Biochemist: The target is bacterial peptide deformylase, which removes the formyl group from the first methionine of new proteins. The starting design is a 76-residue minibinder.

Target: MRLSILQYGDPILRAKGQQIDKIDNRIRELAQNMLETMRAANGIGLAAQQVGEALQLTVLDISQVEDRPSTMKLNGEDVDSNAAMPLVLINPLIIRSEGSAVGTEGCLSFPEITGEIERAESVTVRAQTLENKTIEIEATGLLARALQHEADHLNGILFIDRMSSAAKASVSSRLKRLQKETRRGRVKDRQSRAIEAAL

Starting binder: DRLGRGGRNLVVRVRREFFRPILRALRELERDGILDLKIEYRENDDHYVFLIRVRPRDISIIERLGPVEVVRFEKI

Here is the predicted structure of the unmutated complex.
Amino acid sequence: MRLSILQYGDPILRAKGQQIDKIDNRIRELAQNMLETMRAANGIGLAAQQVGEALQLTVLDISQVEDRPSTMKLNGEDVDSNAAMPLVLINPLIIRSEGSAVGTEGCLSFPEITGEIERAESVTVRAQTLENKTIEIEATGLLARALQHEADHLNGILFIDRMSSAAKASVSSRLKRLQKETRRGRVKDRQSRAIEAAL
Amino acid sequence: DRLGRGGRNLVVRVRREFFRPILRALRELERDGILDLKIEYRENDDHYVFLIRVRPRDISIIERLGPVEVVRFEKI
Repeated sequence: MRLSILQYGDPILRAKGQQIDKIDNRIRELAQNMLETMRAANGIGLAAQQVGEALQLTVLDISQVEDRPSTMKLNGEDVDSNAAMPLVLINPLIIRSEGSAVGTEGCLSFPEITGEIERAESVTVRAQTLENKTIEIEATGLLARALQHEADHLNGILFIDRMSSAAKASVSSRLKRLQKETRRGRVKDRQSRAIEAAL
Repeated sequence: DRLGRGGRNLVVRVRREFFRPILRALRELERDGILDLKIEYRENDDHYVFLIRVRPRDISIIERLGPVEVVRFEKI
């Protein structure tokens, strides 16, 4: 099922995700719906907060991005990153980061905003899978960038928080407009649901 | 999305004096089904930005439009 992607201005995007202690059918269903939602929006990552859930759950799929190199080790073994997609990561933790690279980022919760963001060039992420196994992912390139972006979401950190002051200023009016539109949309949605509930 | 899952997201940045001819060219390419123009905006006094979606094989068409800076990005 496709879920609504919440846009900047929604307070859930600032919520830290709760740890997931039990991987049950609700979590499995949410992960599948998030994958469908991300793919339908042509994204490569999605965090649970972006679909209204304050949980330590994120999904990634970089397999459709052919000209942006990434390397990946899974549990110490070199793997083809595209063949390892999609990733469903539960309680992910960046345990190591190394190097620096600047790259342009967008976000599904910011449809009209991009920014130059500095990230670590390499990260090691420890996470659980839907099969209740602990894995370690060592990643570089686009995958490393995406993992850091999603880990931020799970802590209520948005990519605009990492923009330079000058870059942030250049998008400020568009951010304010987006926030205002999001809040207007939430008011209308509550009104529509109240009308439908009364019928 | 008319371009499907194979499309690429580009930032196209242009100096102010080239905004109108580049906008015209991008709109013609959109009409021809080559790209999807998402938004254009004035970045500052000197530059305009377009966000577009295009097939990988057509990126070079965008790069050749004139004095443009083209950068890929992903929705993460």

What does the site look like?

Structural biologist: It includes target loops carrying N42, I44, D67, G106 and E112, a short strand with T104 and E105, and helical residues such as R145, H149 and R174. The binder meets it with its strands and both ends of its chain. Every structure and outcome here is a computed prediction, untested by experiment.

Biochemist: We call the best design so far the parent. If it acquires R72N in the first round, which way does binding move?

Structural biologist: Sharply downward, the prediction says. R72, on the binder's fourth strand, forms a salt bridge with target D67. Asparagine is shorter and neutral, so it cannot make that pairing. The variant has no reliable placement on the target, which leaves the cause uncertain.

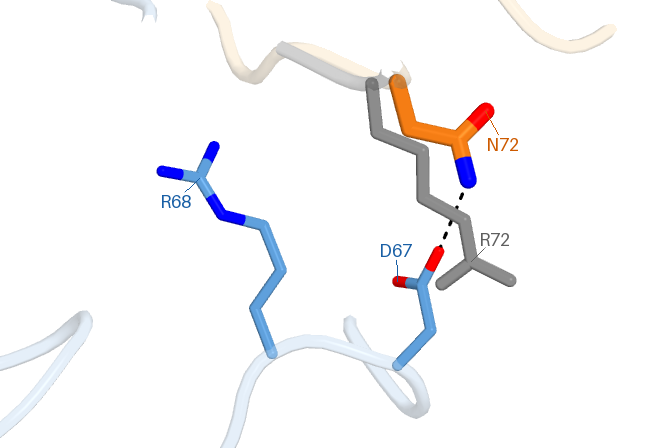
R72N near target D67 and R68, with the old side chain gray, the new one orange and target residues blue. In every panel, a dashed line is a polar contact in that particular model; the discussion ignores those that don't recur across predictions.

Biochemist: Is Y41A an upgrade or a downgrade?

Structural biologist: Neither; it is a predicted sideways move. Y41, on the binder's second strand, lies against target R174 and hydrogen-bonds to it. Alanine loses the bond but still touches R174, so the ring and hydroxyl appear dispensable. The parent keeps Y41.

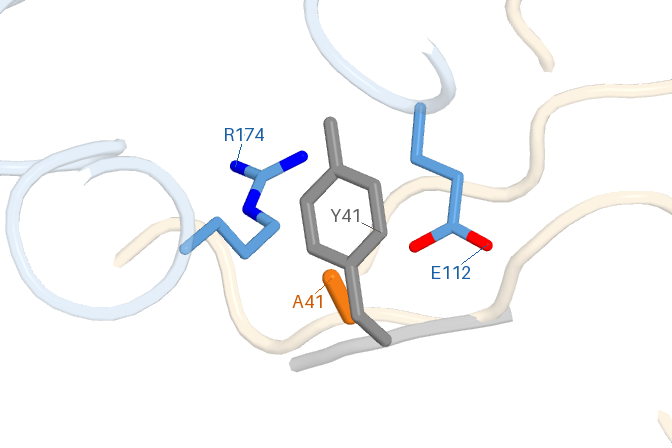
Y41A with target E112 and R174.

Biochemist: Does R72P weaken or strengthen the association?

Structural biologist: It is predicted to strengthen it, and becomes the parent. Proline gives up the salt bridge and only grazes target D67, R68 and T104. However, binder R8 now pairs with D67, although binder E74 also comes close to that like charge. Since both asparagine and proline remove the charge, its loss alone cannot explain the earlier result. Proline may restrain the backbone in a shape that lets R8 take over.

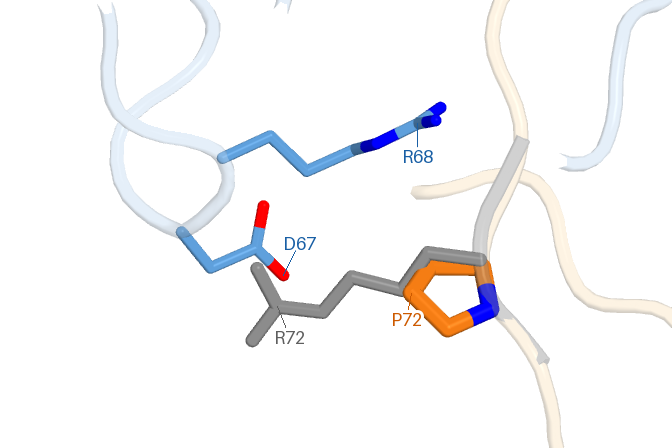
R72P with target D67 and R68.

Biochemist: Following I61R, how does the binder compare with the parent?

Structural biologist: It is expected to bind better, and the substitution is carried forward. Position 61 is in the binder's second helix, where neither side chain keeps a lasting contact with the target. Elsewhere, binder E74 loses its salt bridge to target R68. The contacts do not explain the gain.

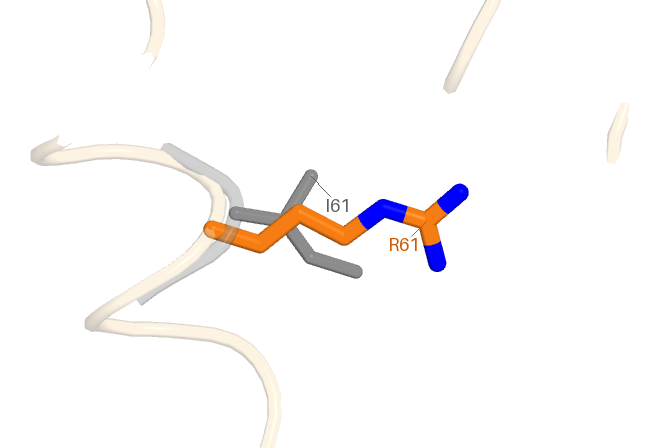
I61R, with no target residue close enough to draw.

Biochemist: Does L3F make the complex less stable?

Structural biologist: No, it is modelled as more stable, so F3 joins the parent. Neither leucine nor phenylalanine holds on to the target from this spot in the binder's N-terminal loop. Nearby, though, binder R5 gains hydrogen bonds, from its backbone to target N42 and to the backbone of target G43. The ring may help indirectly by changing how the loop sits.

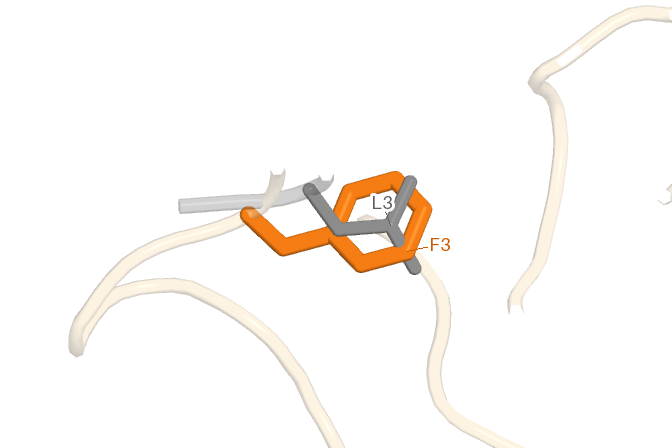
L3F, with no target residue near enough to show.

Biochemist: Suppose the parent takes I76Y. Where does binding go?

Structural biologist: Far down, by prediction. I76, the binder's last residue, nestles among target I44, E105, R145, A146 and H149, and shares a backbone hydrogen bond with G106. The variant cannot be placed with confidence. I infer that a pocket suited to a compact, branched side chain struggles to fit tyrosine from this direction.

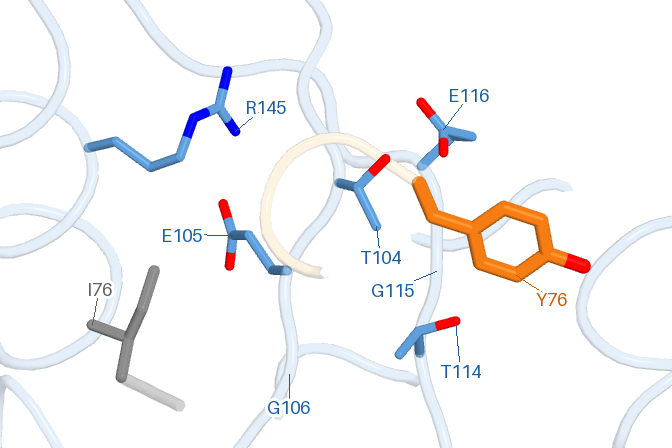
I76Y laid onto the earlier design's pose, with target T104, E105, G106, T114, G115, E116 and R145.

Biochemist: Is L51A a step up or down?

Structural biologist: A large predicted step down. L51, on the binder's third strand, rests against target E112 and T114, and even polar residues like these offer carbon atoms for a leucine to cover. Alanine appears too short to reach. Binder Y41 picks up target V171, but binder R5 loses its bond to target G43.

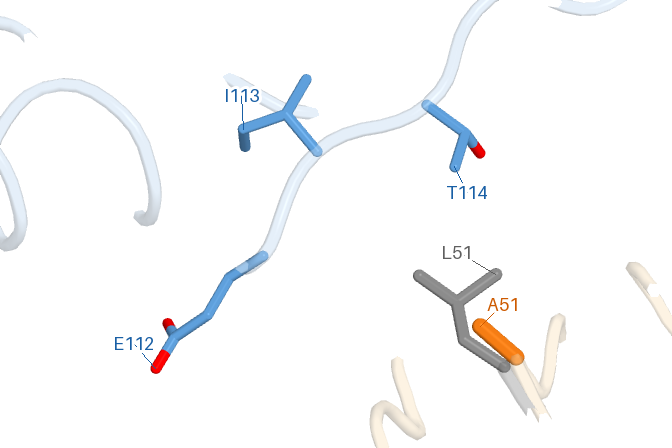
L51A with target E112, I113 and T114.

Biochemist: Does I39L strengthen or weaken the association?

Structural biologist: It weakens it in the prediction. Binder I39, on the second strand, leans on target E112. Leucine keeps that contact and adds target R174, while binder E74 regains its salt bridge with target R68. Those additions do not account for a decline. Possibly isoleucine's branching next to the backbone suits the strand better.

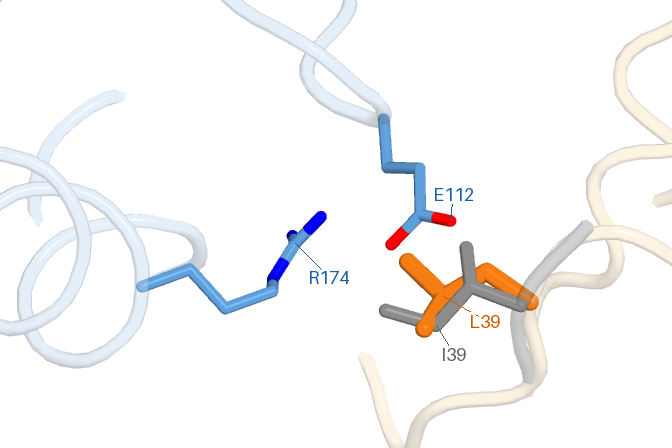
I39L with target E112 and R174.

Biochemist: How does I59H compare with the parent?

Structural biologist: It is expected to bind worse. Position 59 is in the binder's second helix, and neither residue engages the target consistently. A more polar side chain might disturb the binder's own structure, but the interface offers no explanation.

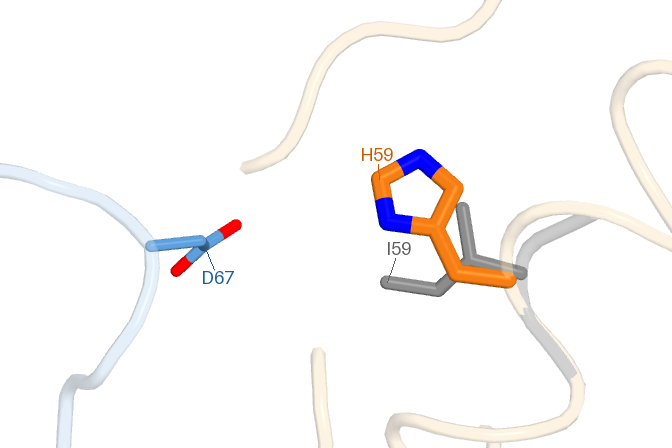
I59H with target D67.

Biochemist: Does E74K destabilize the complex?

Structural biologist: Yes, it is predicted to be much less stable. E74, in the binder's C-terminal loop, fits against target I44, V65 and L142 and makes a backbone hydrogen bond with G106. With lysine, no dependable binding arrangement emerges. Placing a positive charge near target R68 is a plausible cause, even though the parent lacks a salt bridge there.

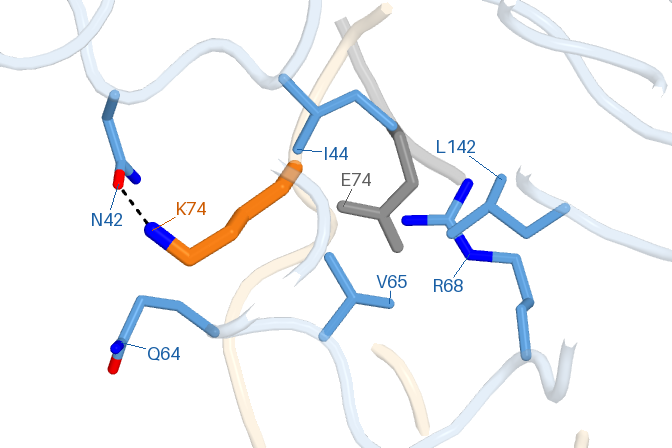
E74K with target N42, I44, Q64, V65, R68 and L142.

Biochemist: If the parent acquires L51T, which direction does binding take?

Structural biologist: Downward, as computed, though less steeply than with alanine. Threonine loses leucine's contact with target E112 and only brushes T114, while binder I39 gains a contact with target R174. Both smaller replacements do worse, which suggests that this position needs leucine's reach and hydrophobic bulk.

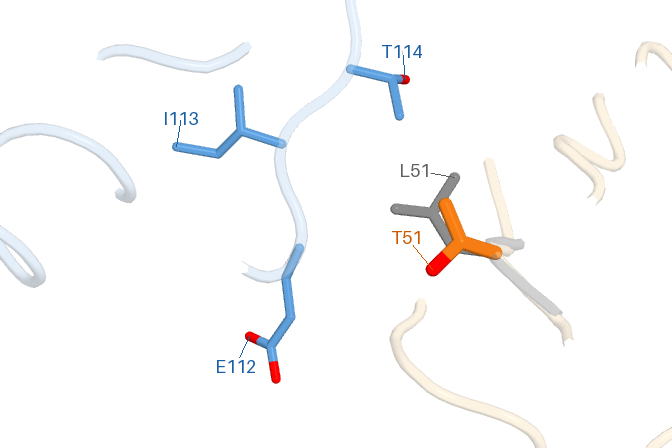
L51T with target E112, I113 and T114.

Biochemist: Is R8N an upgrade or a downgrade?

Structural biologist: A predicted downgrade. R8, on the binder's first strand, has supplied the salt bridge to target D67 since P72 came in. Asparagine has neither the length nor the charge, and falls out of regular contact. Binder R5 also loses its bond to target G43. This supports the idea that D67 benefits from a positive partner.

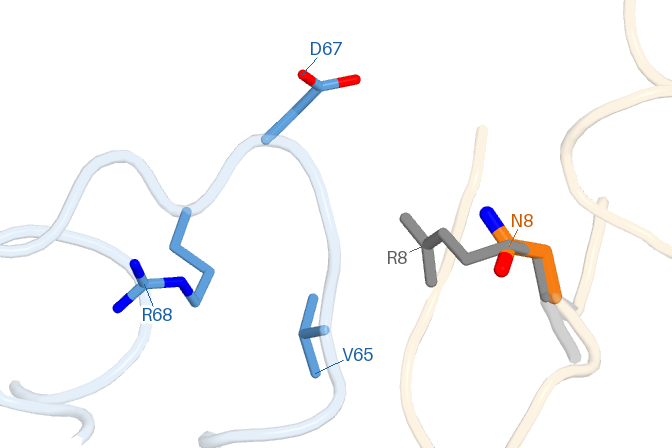
R8N with target V65, D67 and R68.

Biochemist: Does G4Y weaken or strengthen the association?

Structural biologist: It weakens it greatly in the model. G4, in the binder's N-terminal loop, only skims target N42. Tyrosine settles against target A40 and N42, and its backbone hydrogen-bonds to N42. But binder R5 loses its contact and hydrogen bond with target R39, along with its backbone bond to N42. The loop may need glycine's small size or flexibility to position R5.

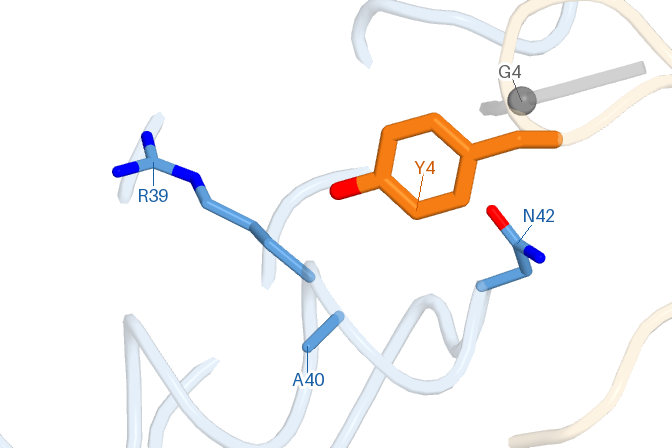
G4Y with target R39, A40 and N42.

Biochemist: Following D1Y, how does the binder compare?

Structural biologist: Its predicted binding is far worse than the parent's. D1, at the tip of that loop, hydrogen-bonds to target N42. Tyrosine instead lies among target I44, E105, R145, A146 and H149, with hydrogen bonds to I44, G45, T104 and E150. That is the pocket binder I76 occupies in the parent. Meanwhile binder V11, F73 and E74 lose contact with target T114, G106 and L142, respectively. The new contacts seem to come at the price of a different, poorer arrangement.

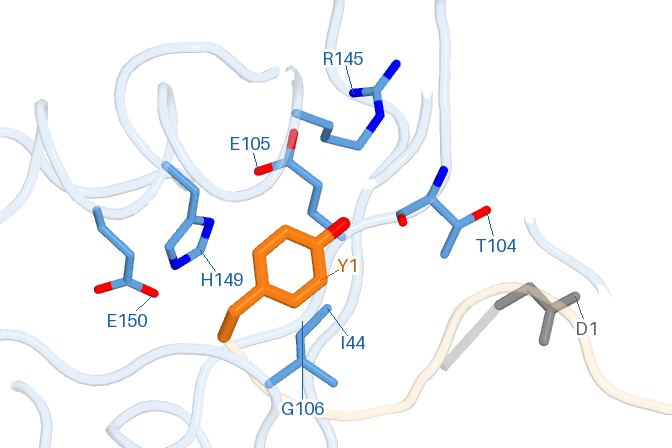
D1Y, with the old binder laid onto the new pose, beside target I44, T104, E105, G106, R145, H149 and E150.

Biochemist: Does R53M make the association less stable?

Structural biologist: Yes, it is expected to be less stable. R53, on the binder's third strand, lies against target N42, which methionine hardly reaches. Binder D1 and R5 lose their hydrogen bonds to N42, and R5 stops resting on target R39. Binder E74 regains contact and a salt bridge with target R68, apparently without compensating. Arginine may help organize the N-terminal loop around N42.

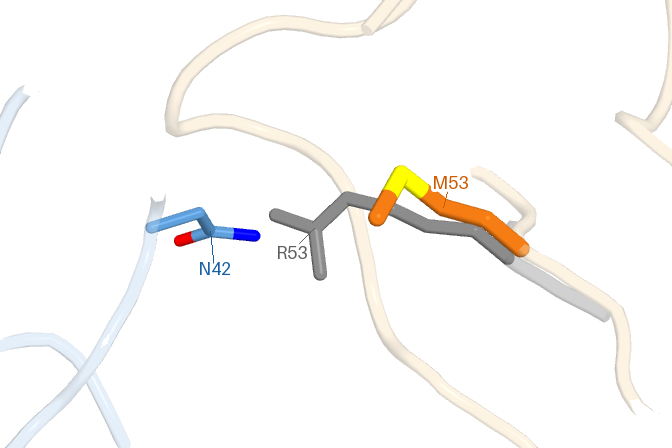
R53M with target N42.

Biochemist: Which design is best overall?

Structural biologist: The one combining R72P, I61R and L3F. It is predicted to bind far better than the starting design, with a confidently modelled interface.

Final binder: DRFGRGGRNLVVRVRREFFRPILRALRELERDGILDLKIEYRENDDHYVFLIRVRPRDISRIERLGPVEVVPFEKI

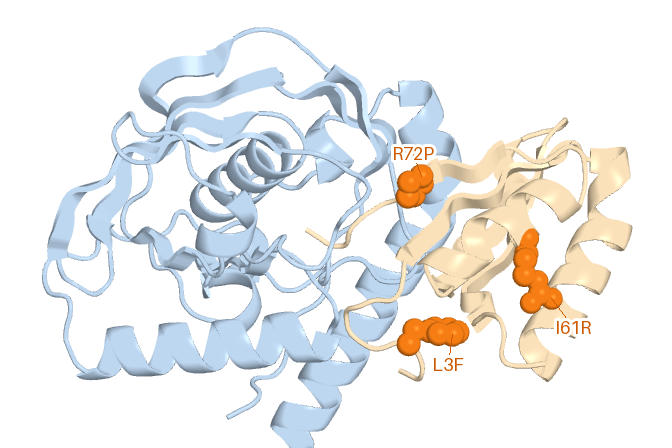
The final complex, with the target pale blue, the binder pale orange and side chains that differ from the start as orange spheres.

Biochemist: So what does this target want from a binder?

Structural biologist: The predictions favor a C-terminal tail whose backbone hydrogen-bonds to target G106 through E74 and I76, and to target I44 through K75. They favor compact, hydrophobic isoleucine at binder position 76 and glutamate over lysine at 74. Binder F73 lies over target T104, G106 and T114, though no substitution probes it.

On the strands, they favor leucine's bulk at 51 and isoleucine at 39 against target E112, and a long, positive side chain at 8 for target D67, supported by proline at 72. Position 41 tolerates alanine. Around target N42, they favor keeping binder D1, G4, R5 and R53. F3 and R61 help without direct contact, and I59 is preferred to histidine.

They argue against tyrosine at binder positions 1, 4 or 76, a smaller residue at 51, asparagine at 8 or 72, and adding contacts at the expense of those that already hold the binder in place.